The target is a heme-binding protein from Actinomycetes.

Target sequence: MTQQQPFTVIRIYPDFELRHYPKYVLVQAAIESNFATGANLGFRPLFRFITGDNATSTKYSMTAPVIQEEKGATSQVVSFVLPDGVDEATVPLPRDGTVTITRVAPHEAAVQAFSGGWKEKRVRERASRLLIAVRREGLSPRGTPYFARFDPPWKPGFLKHNEVLVRLDSTE

Starting nanobody, numbered sequentially along its chain: QVQLVESGGGLVQPGGRLRLSCAASGFDFSNALMQWYRQSPGTERELVAAIFTYSDYTDYGDSVKGRFTISRDNAKTTVYLEMNSLKPEDTATYYCSAMTPRDDYWGRGTQVTVSS

Computed backbone of the complex, before any changes:
């Protein structure tokens, strides 16, 4: 079974789940594509990194989810989450110029699970509905929604377990 | 040159079992995602199972989960697919595939036919 990104559930609202995510490390690939094809195109550079294409030839296990964020209509960032327990200080520099390492501080997020297609219309509808629901509950989104695929792109079921997420400002 | 040679296919009755093998050469076997795909005429290839050669990661297609088991023997650079409780819908050509840092590679396939 694939290791999943750890989190704790803070509260269940009618339209989303409020979670706490402990710190984590992302390996990110910047890809020029539409949302639907971004994960496939971003996969190879990220796969190279976790199989040792980095400054120390260090290998990492594949985890779930694979994260995708739109930066524009034709600009995507696809990320692998490094396994829980990886020492952030030992994460090597990537060799591929399109790959970056991002260390994410602990944060809260609103999360809504969904299944079905990854067409731009559907993903934008999911993002809009999540933002509306979050604001309706009096919470403050930080940044834009992002997406998580819990099935890898080579698996026929990758359309079945997805999440849309938005980070939240800390409570006072 | 990369080679992926599948073997172990054949004709089997419903409820039966088979074990497929994929002998790999020509690349760094310790640094790959090894996969089994299958394809019936007129359909797209579908993932059956996947295994990393350097970790405990495994994955399965929904239709075979619980019935099929992927495994590896790194000393022999070989991947296996144990197929149990076979059904007529498992009839297909089964392909071994290697996803490596350099490229993706495919075997020529082995036929599995499940018929009474």
């Amino acid at each position: 079974m694939t290791q999943q990104q750890p989190f704790t559930v803070i509260r269940i609202y009618p339209d989303f789940e409020l979670r706490h995510y402990p710190k984590y490390v992302l390996v990110q690939a910047a890809i020029e594509s539409n949302f639907a094809t971004g994960a496939n195109l971003g996969f190879r550079p990220l796969f190279r990194f976790i199989t040792g294409d980095n400054a120390t030839s260090t290998k990492y296990s594949m985890t779930a989810p694979v994260i995708q964020e739109e930066k524009g209509a034709t600009s995507q960032v696809v990320s692998f989450v490094l396994p829980d327990g990886v020492d952030e200080a030992t994460v090597p520099l990537p060799r591929d110029g399109t790959v970056t390492i991002t260390r994410v501080a602990p944060h809260e997020a609103a999360v809504q699970a969904f299944s079905g297609g990854w067409k731009e219309k559907r993903v934008r509808e999911r993002a809009s509905r999540l933002l509306i629901a979050v604001r309706r509950e009096g919470l403050s989104p930080r940044g834009t929604p992002y997406f998580a695929r819990f099935d890898p792109p080579w698996k026929p079921g990758f359309l079945k377990h997805n999440e849309v997420l938005v980070r939240l400002d800390s409570t006072e | 040159q990369v080679q992926l040679v599948e073997s172990g296919g054949g004709l089997v009755q419903p409820g039966g079992r088979l074990r497929l093998s994929c002998a790999a050469s020509g690349f760094d076997f310790s640094n790959a995602l090894m996969q089994w795909y299958r394809q019936s005429p007129g359909t797209e290839r579908e993932l059956v199972a996947a295994i990393f050669t350097y970790s405990d990661y495994t994955d399965y297609g929904d239709s075979v989960k619980g019935r099929f088991t992927i495994s590896r023997d790194n000393a022999k650079t070989t991947v296996y697919l144990e197929m149990n409780s076979l059904k007529p819908e498992d009839t297909a050509t089964y392909y071994c595939s290697a996803m490596t840092p350099r490229d993706d590679y495919w075997g020529r396939g082995t036929q599995v036919t499940v018929s009474s």

All structures and binding effects described here are computed, and would need experiments to confirm them.

## Variant 1: D59→P

Once D59→P is introduced into CDR2, the predicted interaction with the target weakens sharply. In the starting design, which serves as the first parent, binder D59 lies against target K155 and forms a salt bridge with it. Proline removes the charge and restricts the backbone, and either effect could explain why the variant has no reliable bound structure.

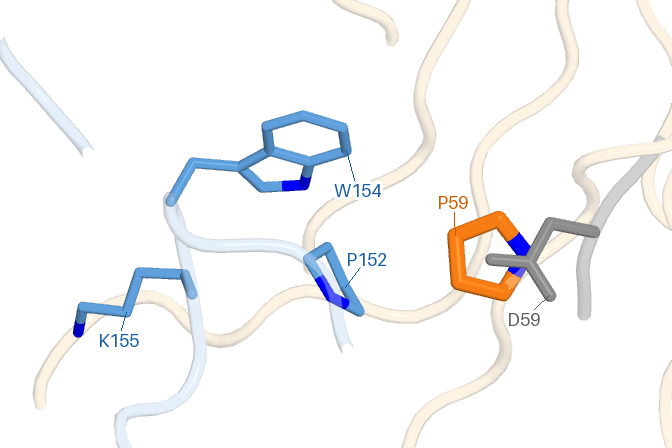
D59→P, with the old side chain in gray, the new one in orange, and target P152, W154 and K155 in blue. In every panel, a dashed line is a polar contact in that particular model; some don't hold up in repeat predictions, and the text doesn't count them.

## Variant 2: S30→Q

Under S30→Q, the computed affinity hardly moves, and the parent is kept. This CDR1 residue hydrogen-bonds to target K59 through its backbone both before and after the change. A contact made by the main chain probably depends little on which of these side chains is attached.

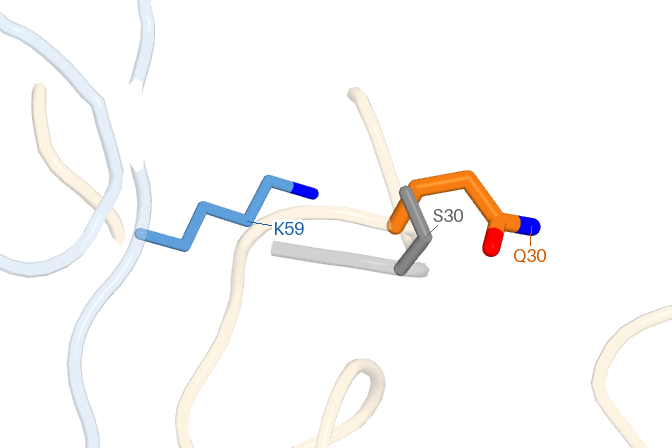
S30→Q beside target K59.

## Variant 3: L33→T and P101→E

The variant with L33→T and P101→E is predicted to bind far less tightly than the parent. Binder L33, in CDR1, rests against target F47 and W154, while the backbone of binder P101, in CDR3, hydrogen-bonds to target R48. Threonine offers less nonpolar surface, and glutamate gives up proline's rigidity. The variant cannot be placed with confidence, and the two effects cannot be separated.

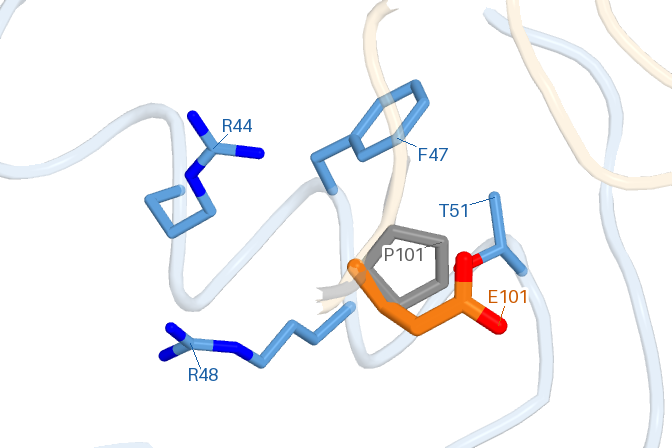
P101→E laid onto the parent's pose, with target R44, F47, R48 and T51.

## Variant 4: N31→D and P101→E

Owing to N31→D and P101→E, the modelled complex weakens greatly, and its geometry becomes uncertain. Binder N31, in CDR1, touches target T51 and hydrogen-bonds to its backbone. Aspartate lacks asparagine's amide donor, so it may lose that bond. P101→E appears in both this pair and the previous one, which casts suspicion on it without isolating its effect.

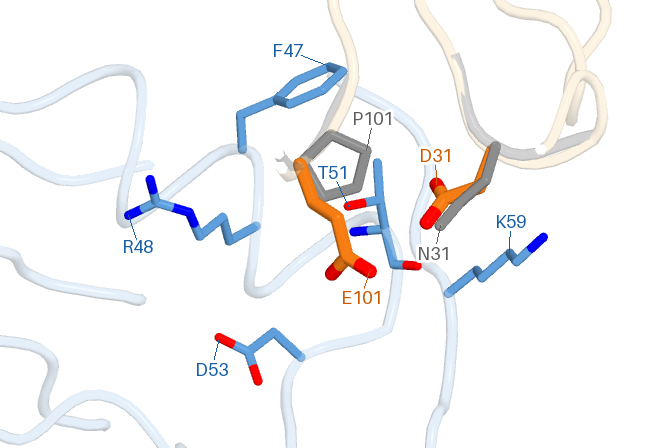
N31→D and P101→E laid onto the parent's pose, with target F47, R48, T51, D53 and K59.

## Variant 5: P101→W

In the P101→W variant, the predicted interaction is weakened. No dependable pose shows whether the backbone hydrogen bond to target R48 survives. Proline may hold CDR3 in a shape that presents this bond, a role that a large aromatic side chain would not fill.

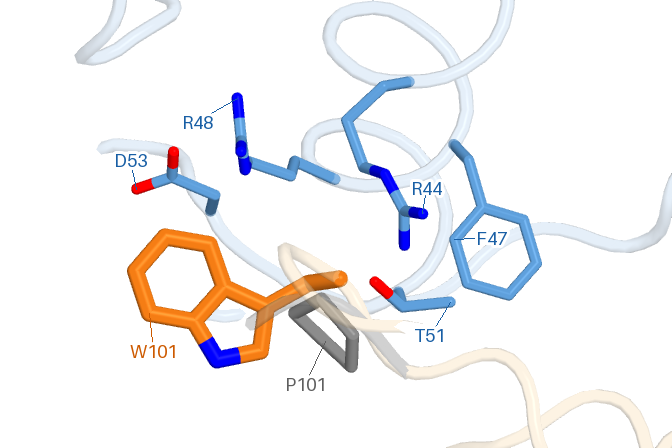
P101→W overlaid on the parent's pose, near target R44, F47, R48, T51 and D53.

## Variant 6: A50→G

Once A50→G is introduced into CDR2, the computed interaction weakens severely, leaving no well-defined pose. Binder A50 only grazes target W154, so that contact alone hardly explains the loss. Removing the methyl group may leave a small cavity or loosen the backbone leading into the loop.

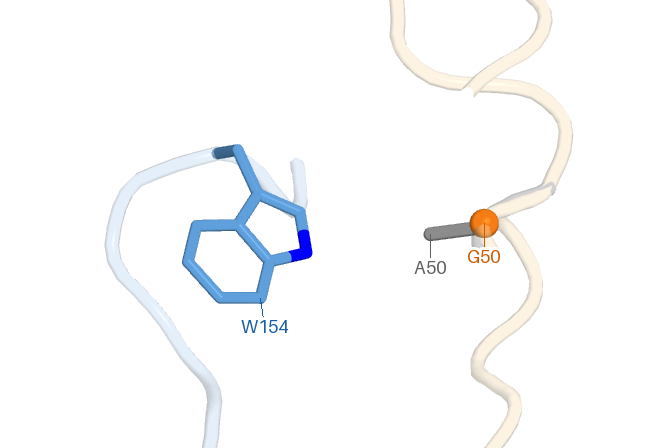
A50→G overlaid on the parent's pose, beside target W154.

## Variant 7: S55→Q

Under S55→Q, the predicted affinity moves upward. Serine at this CDR2 position scarcely reaches target S61, whereas glutamine lies against target S61 and M62 and hydrogen-bonds to the M62 backbone. The longer side chain seems to carry a polar group across a gap that serine cannot span.

Nearby contacts shift too. Binder Y54 gains packing with target F47, and binder P101 with target R48. Binder L33 loses its contact with target F47, and the hydrogen bonds from binder S30 to target K59 and from binder Y54 to the target I50 backbone disappear. This variant becomes the parent.

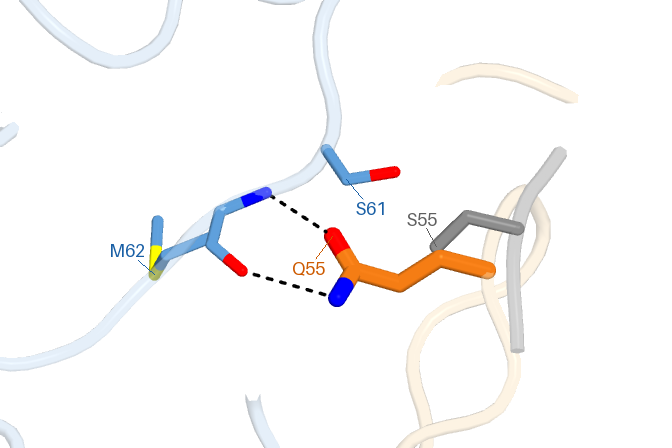
S55→Q with target S61 and M62.

## Variant 8: L33→Y

The L33→Y variant is expected to bind much less tightly than the parent. Binder L33 now packs against target W154, and with tyrosine in its place no convincing complex emerges. An aromatic patch does not always welcome another ring: tyrosine may be too long, or too polar at its tip, for this space.

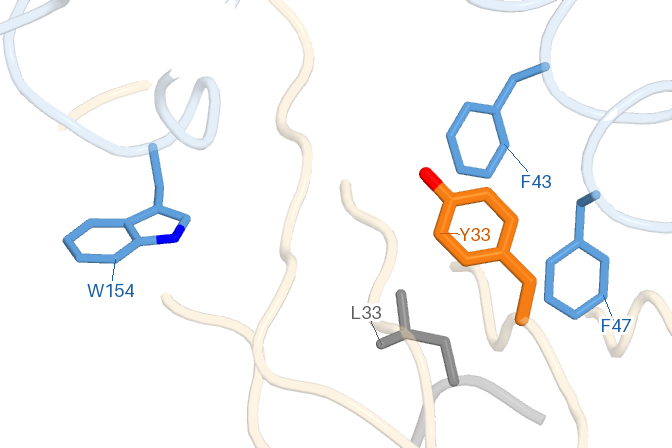
L33→Y with target F43, F47 and W154.

## Variant 9: Q35→E

Owing to Q35→E, the predicted complex weakens markedly and has no settled arrangement. Binder Q35, at the end of CDR1, sits against target W154. Glutamate has nearly the same shape, so the likely cost is that of shielding a negative charge from water beside a largely nonpolar ring.

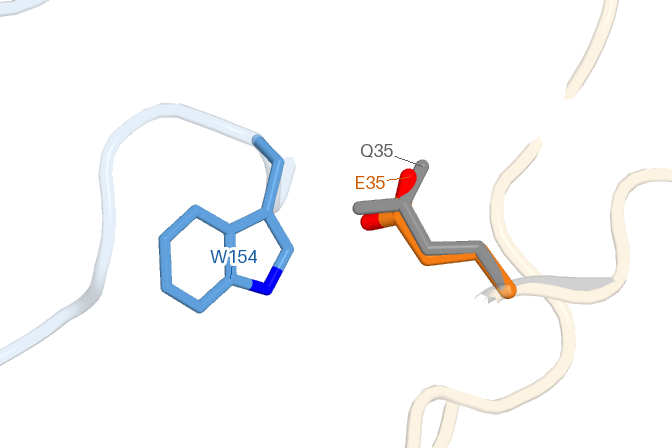
Q35→E laid onto the parent's pose, next to target W154.

## Variant 10: F52→L

In the F52→L variant, the computed interaction is greatly weakened. Binder F52, in CDR2, contacts target F47, M62 and W154 together. Leucine is also hydrophobic, but probably lacks the broad, flat face needed to span them. The variant's pose is too uncertain to confirm this.

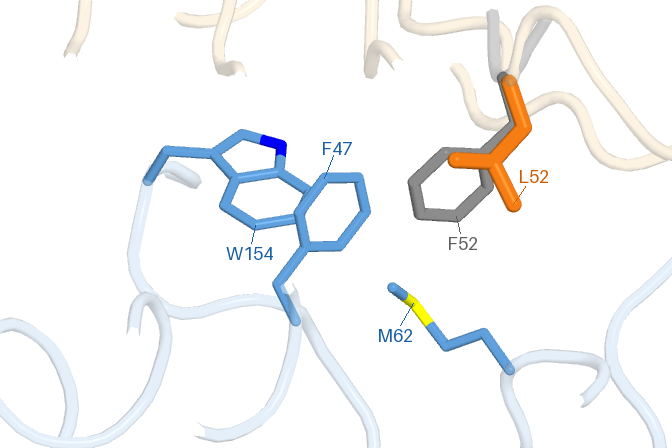
F52→L among target F47, M62 and W154.

## Variant 11: L33→E

Once L33→E is introduced, the modelled interaction weakens drastically, and the binder cannot be positioned reliably. The change puts a carboxylate where leucine meets target W154. As with Q35→E, the result suggests that this aromatic surface tolerates a nearby negative charge poorly.

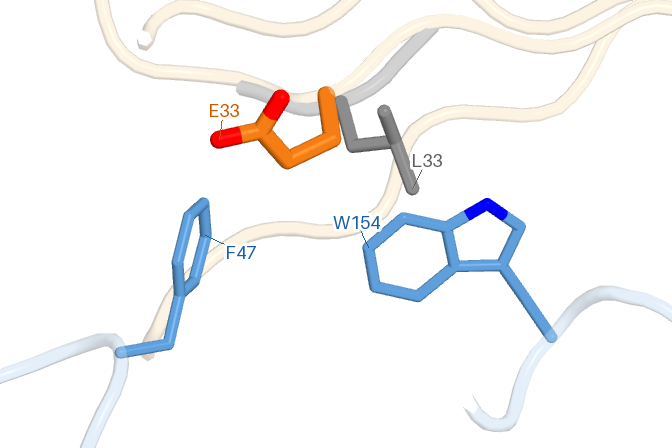
L33→E laid onto the parent's pose, with target F47 and W154.

## Variant 12: Y54→S

Under Y54→S, the predicted affinity moves steeply downward. The tyrosine in CDR2 covers target F47 and T51, while serine makes no lasting contact. Binder Q55 also loses its hydrogen bond to target M62, and binder P101 its packing against target R48. New contacts from binder F52 to target T51 and from binder Y57 to target M62 apparently cannot replace the ring.

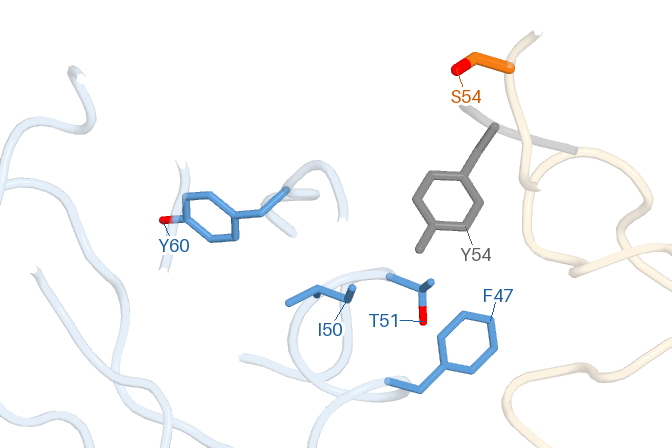
Y54→S with target F47, I50, T51 and Y60.

## Variant 13: Y54→L

The Y54→L variant is computed to bind far less tightly than the parent. Leucine could in principle offer target F47 and T51 some of the nonpolar surface that tyrosine does, yet no trustworthy pose results. Taken with the serine variant, this suggests that position 54 needs aromatic size and shape as well as hydrophobicity.

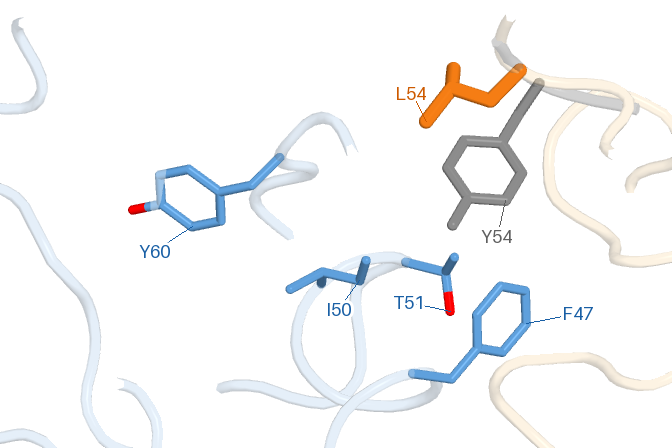
Y54→L with target F47, I50, T51 and Y60.

## Variant 14: D103→Y

Owing to D103→Y, the modelled complex weakens substantially. Both residues at this CDR3 position only brush target R44, although binder Y54 loses its packing against target F47. The local contacts do not explain so large an effect. Aspartate might support the loop's shape or provide longer-range attraction to the target's arginines.

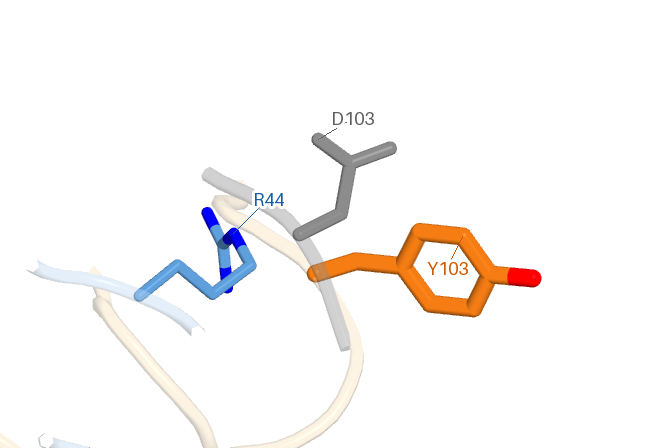
D103→Y beside target R44.

## Variant 15: L33→I

In the L33→I variant, the predicted interaction is greatly strengthened. Where leucine packs only against target W154, isoleucine engages target F43, F47 and W154, though binder F52 gives up its contact with target F47. The two side chains have the same atoms, but isoleucine branches closer to the backbone, which appears to fit this aromatic cluster better. Alongside the tyrosine and glutamate variants, this points to a site selective for a medium-sized aliphatic residue. The new parent carries S55→Q and L33→I.

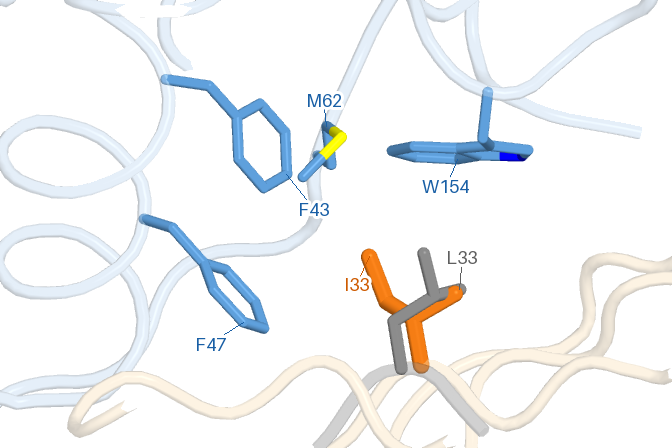
L33→I with target F43, F47, M62 and W154.

## Variant 16: Y54→W and D56→E

Once Y54→W and D56→E are introduced into CDR2, the computed interaction strengthens. In this parent, binder Y54 packs against target F47. Tryptophan keeps that contact, adds target T51 and M62, and hydrogen-bonds to the backbone of target Y60. Binder D56 only skims target M1, and E56 has no consistent contact. The larger ring is therefore the more plausible contributor, but neither change is tested alone. Both are carried into the new parent.

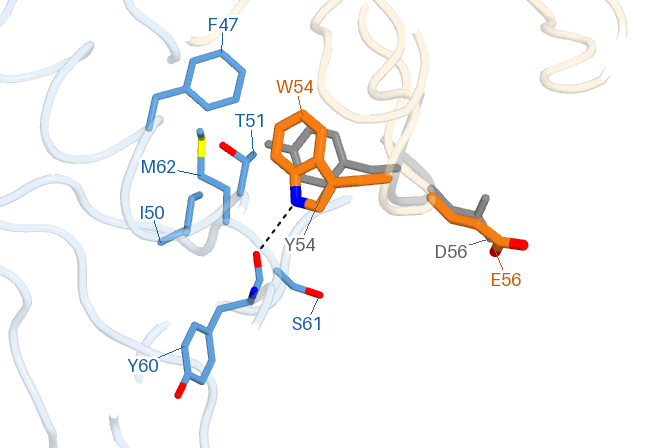
Y54→W and D56→E with target F47, I50, T51, Y60, S61 and M62.

## Variant 17: N31→T

Under N31→T, the predicted affinity stays about level, and the parent is kept. Threonine still rests against target T51 but loses asparagine's hydrogen bonds to the T51 backbone and to target K59. Binder P101 also loses contact with target F47. Those hydrogen bonds may bring little net benefit, perhaps because water can satisfy the same groups.

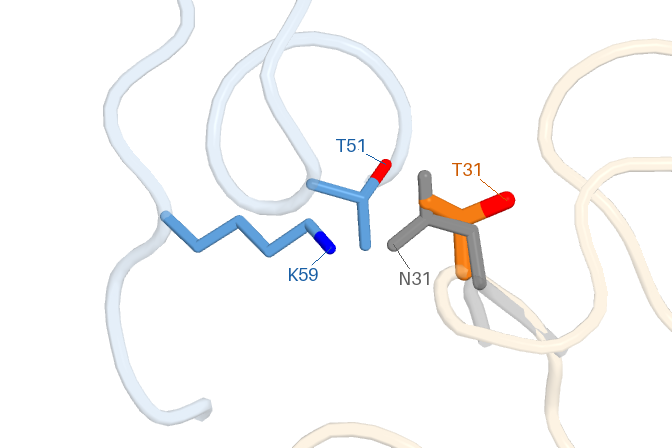
N31→T with target T51 and K59.

## What the target wants from a binder

The best design carries L33→I, Y54→W, S55→Q and D56→E. It is predicted to bind far more tightly than the starting nanobody, with a confidently modelled interface.

Final sequence: QVQLVESGGGLVQPGGRLRLSCAASGFDFSNAIMQWYRQSPGTERELVAAIFTWQEYTDYGDSVKGRFTISRDNAKTTVYLEMNSLKPEDTATYYCSAMTPRDDYWGRGTQVTVSS

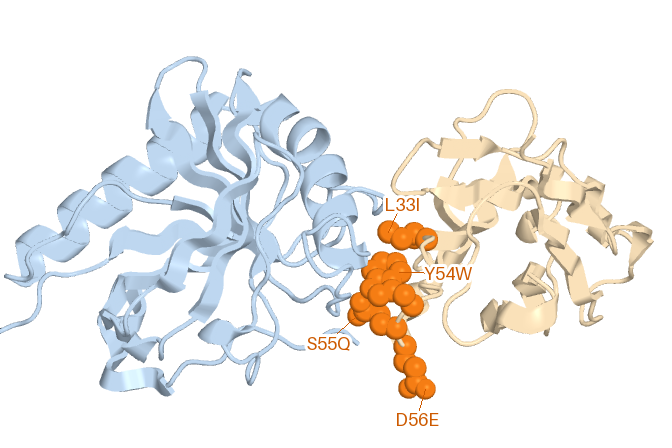
The final complex, with the target in pale blue, the binder in pale orange, and side chains that differ from the start as orange spheres.

The predictions favor a closely fitted nonpolar core against target F43, F47, M62 and W154. On the binder, that means isoleucine at 33, phenylalanine at 52 and a large aromatic residue at 54, supported by A50, M99 and framework L47. Beside this core, they favor glutamine at binder position 55, which is long enough to hydrogen-bond to the target M62 backbone.

Around the edge, the favored design meets the target's positive charges. Binder D59 and D104 form salt bridges with target K155 and R44, respectively, and the backbone of binder T100 and P101 hydrogen-bonds to target R44 and R48. Binder positions 30 and 31 each tolerate the neutral polar replacement tried there.

The predictions argue against negative charge at binder positions 33 and 35, tyrosine at 33, and smaller, nonaromatic residues at 52 and 54. They also favor keeping binder A50, D59, P101 and D103, since even a residue with little direct contact can be costly to replace.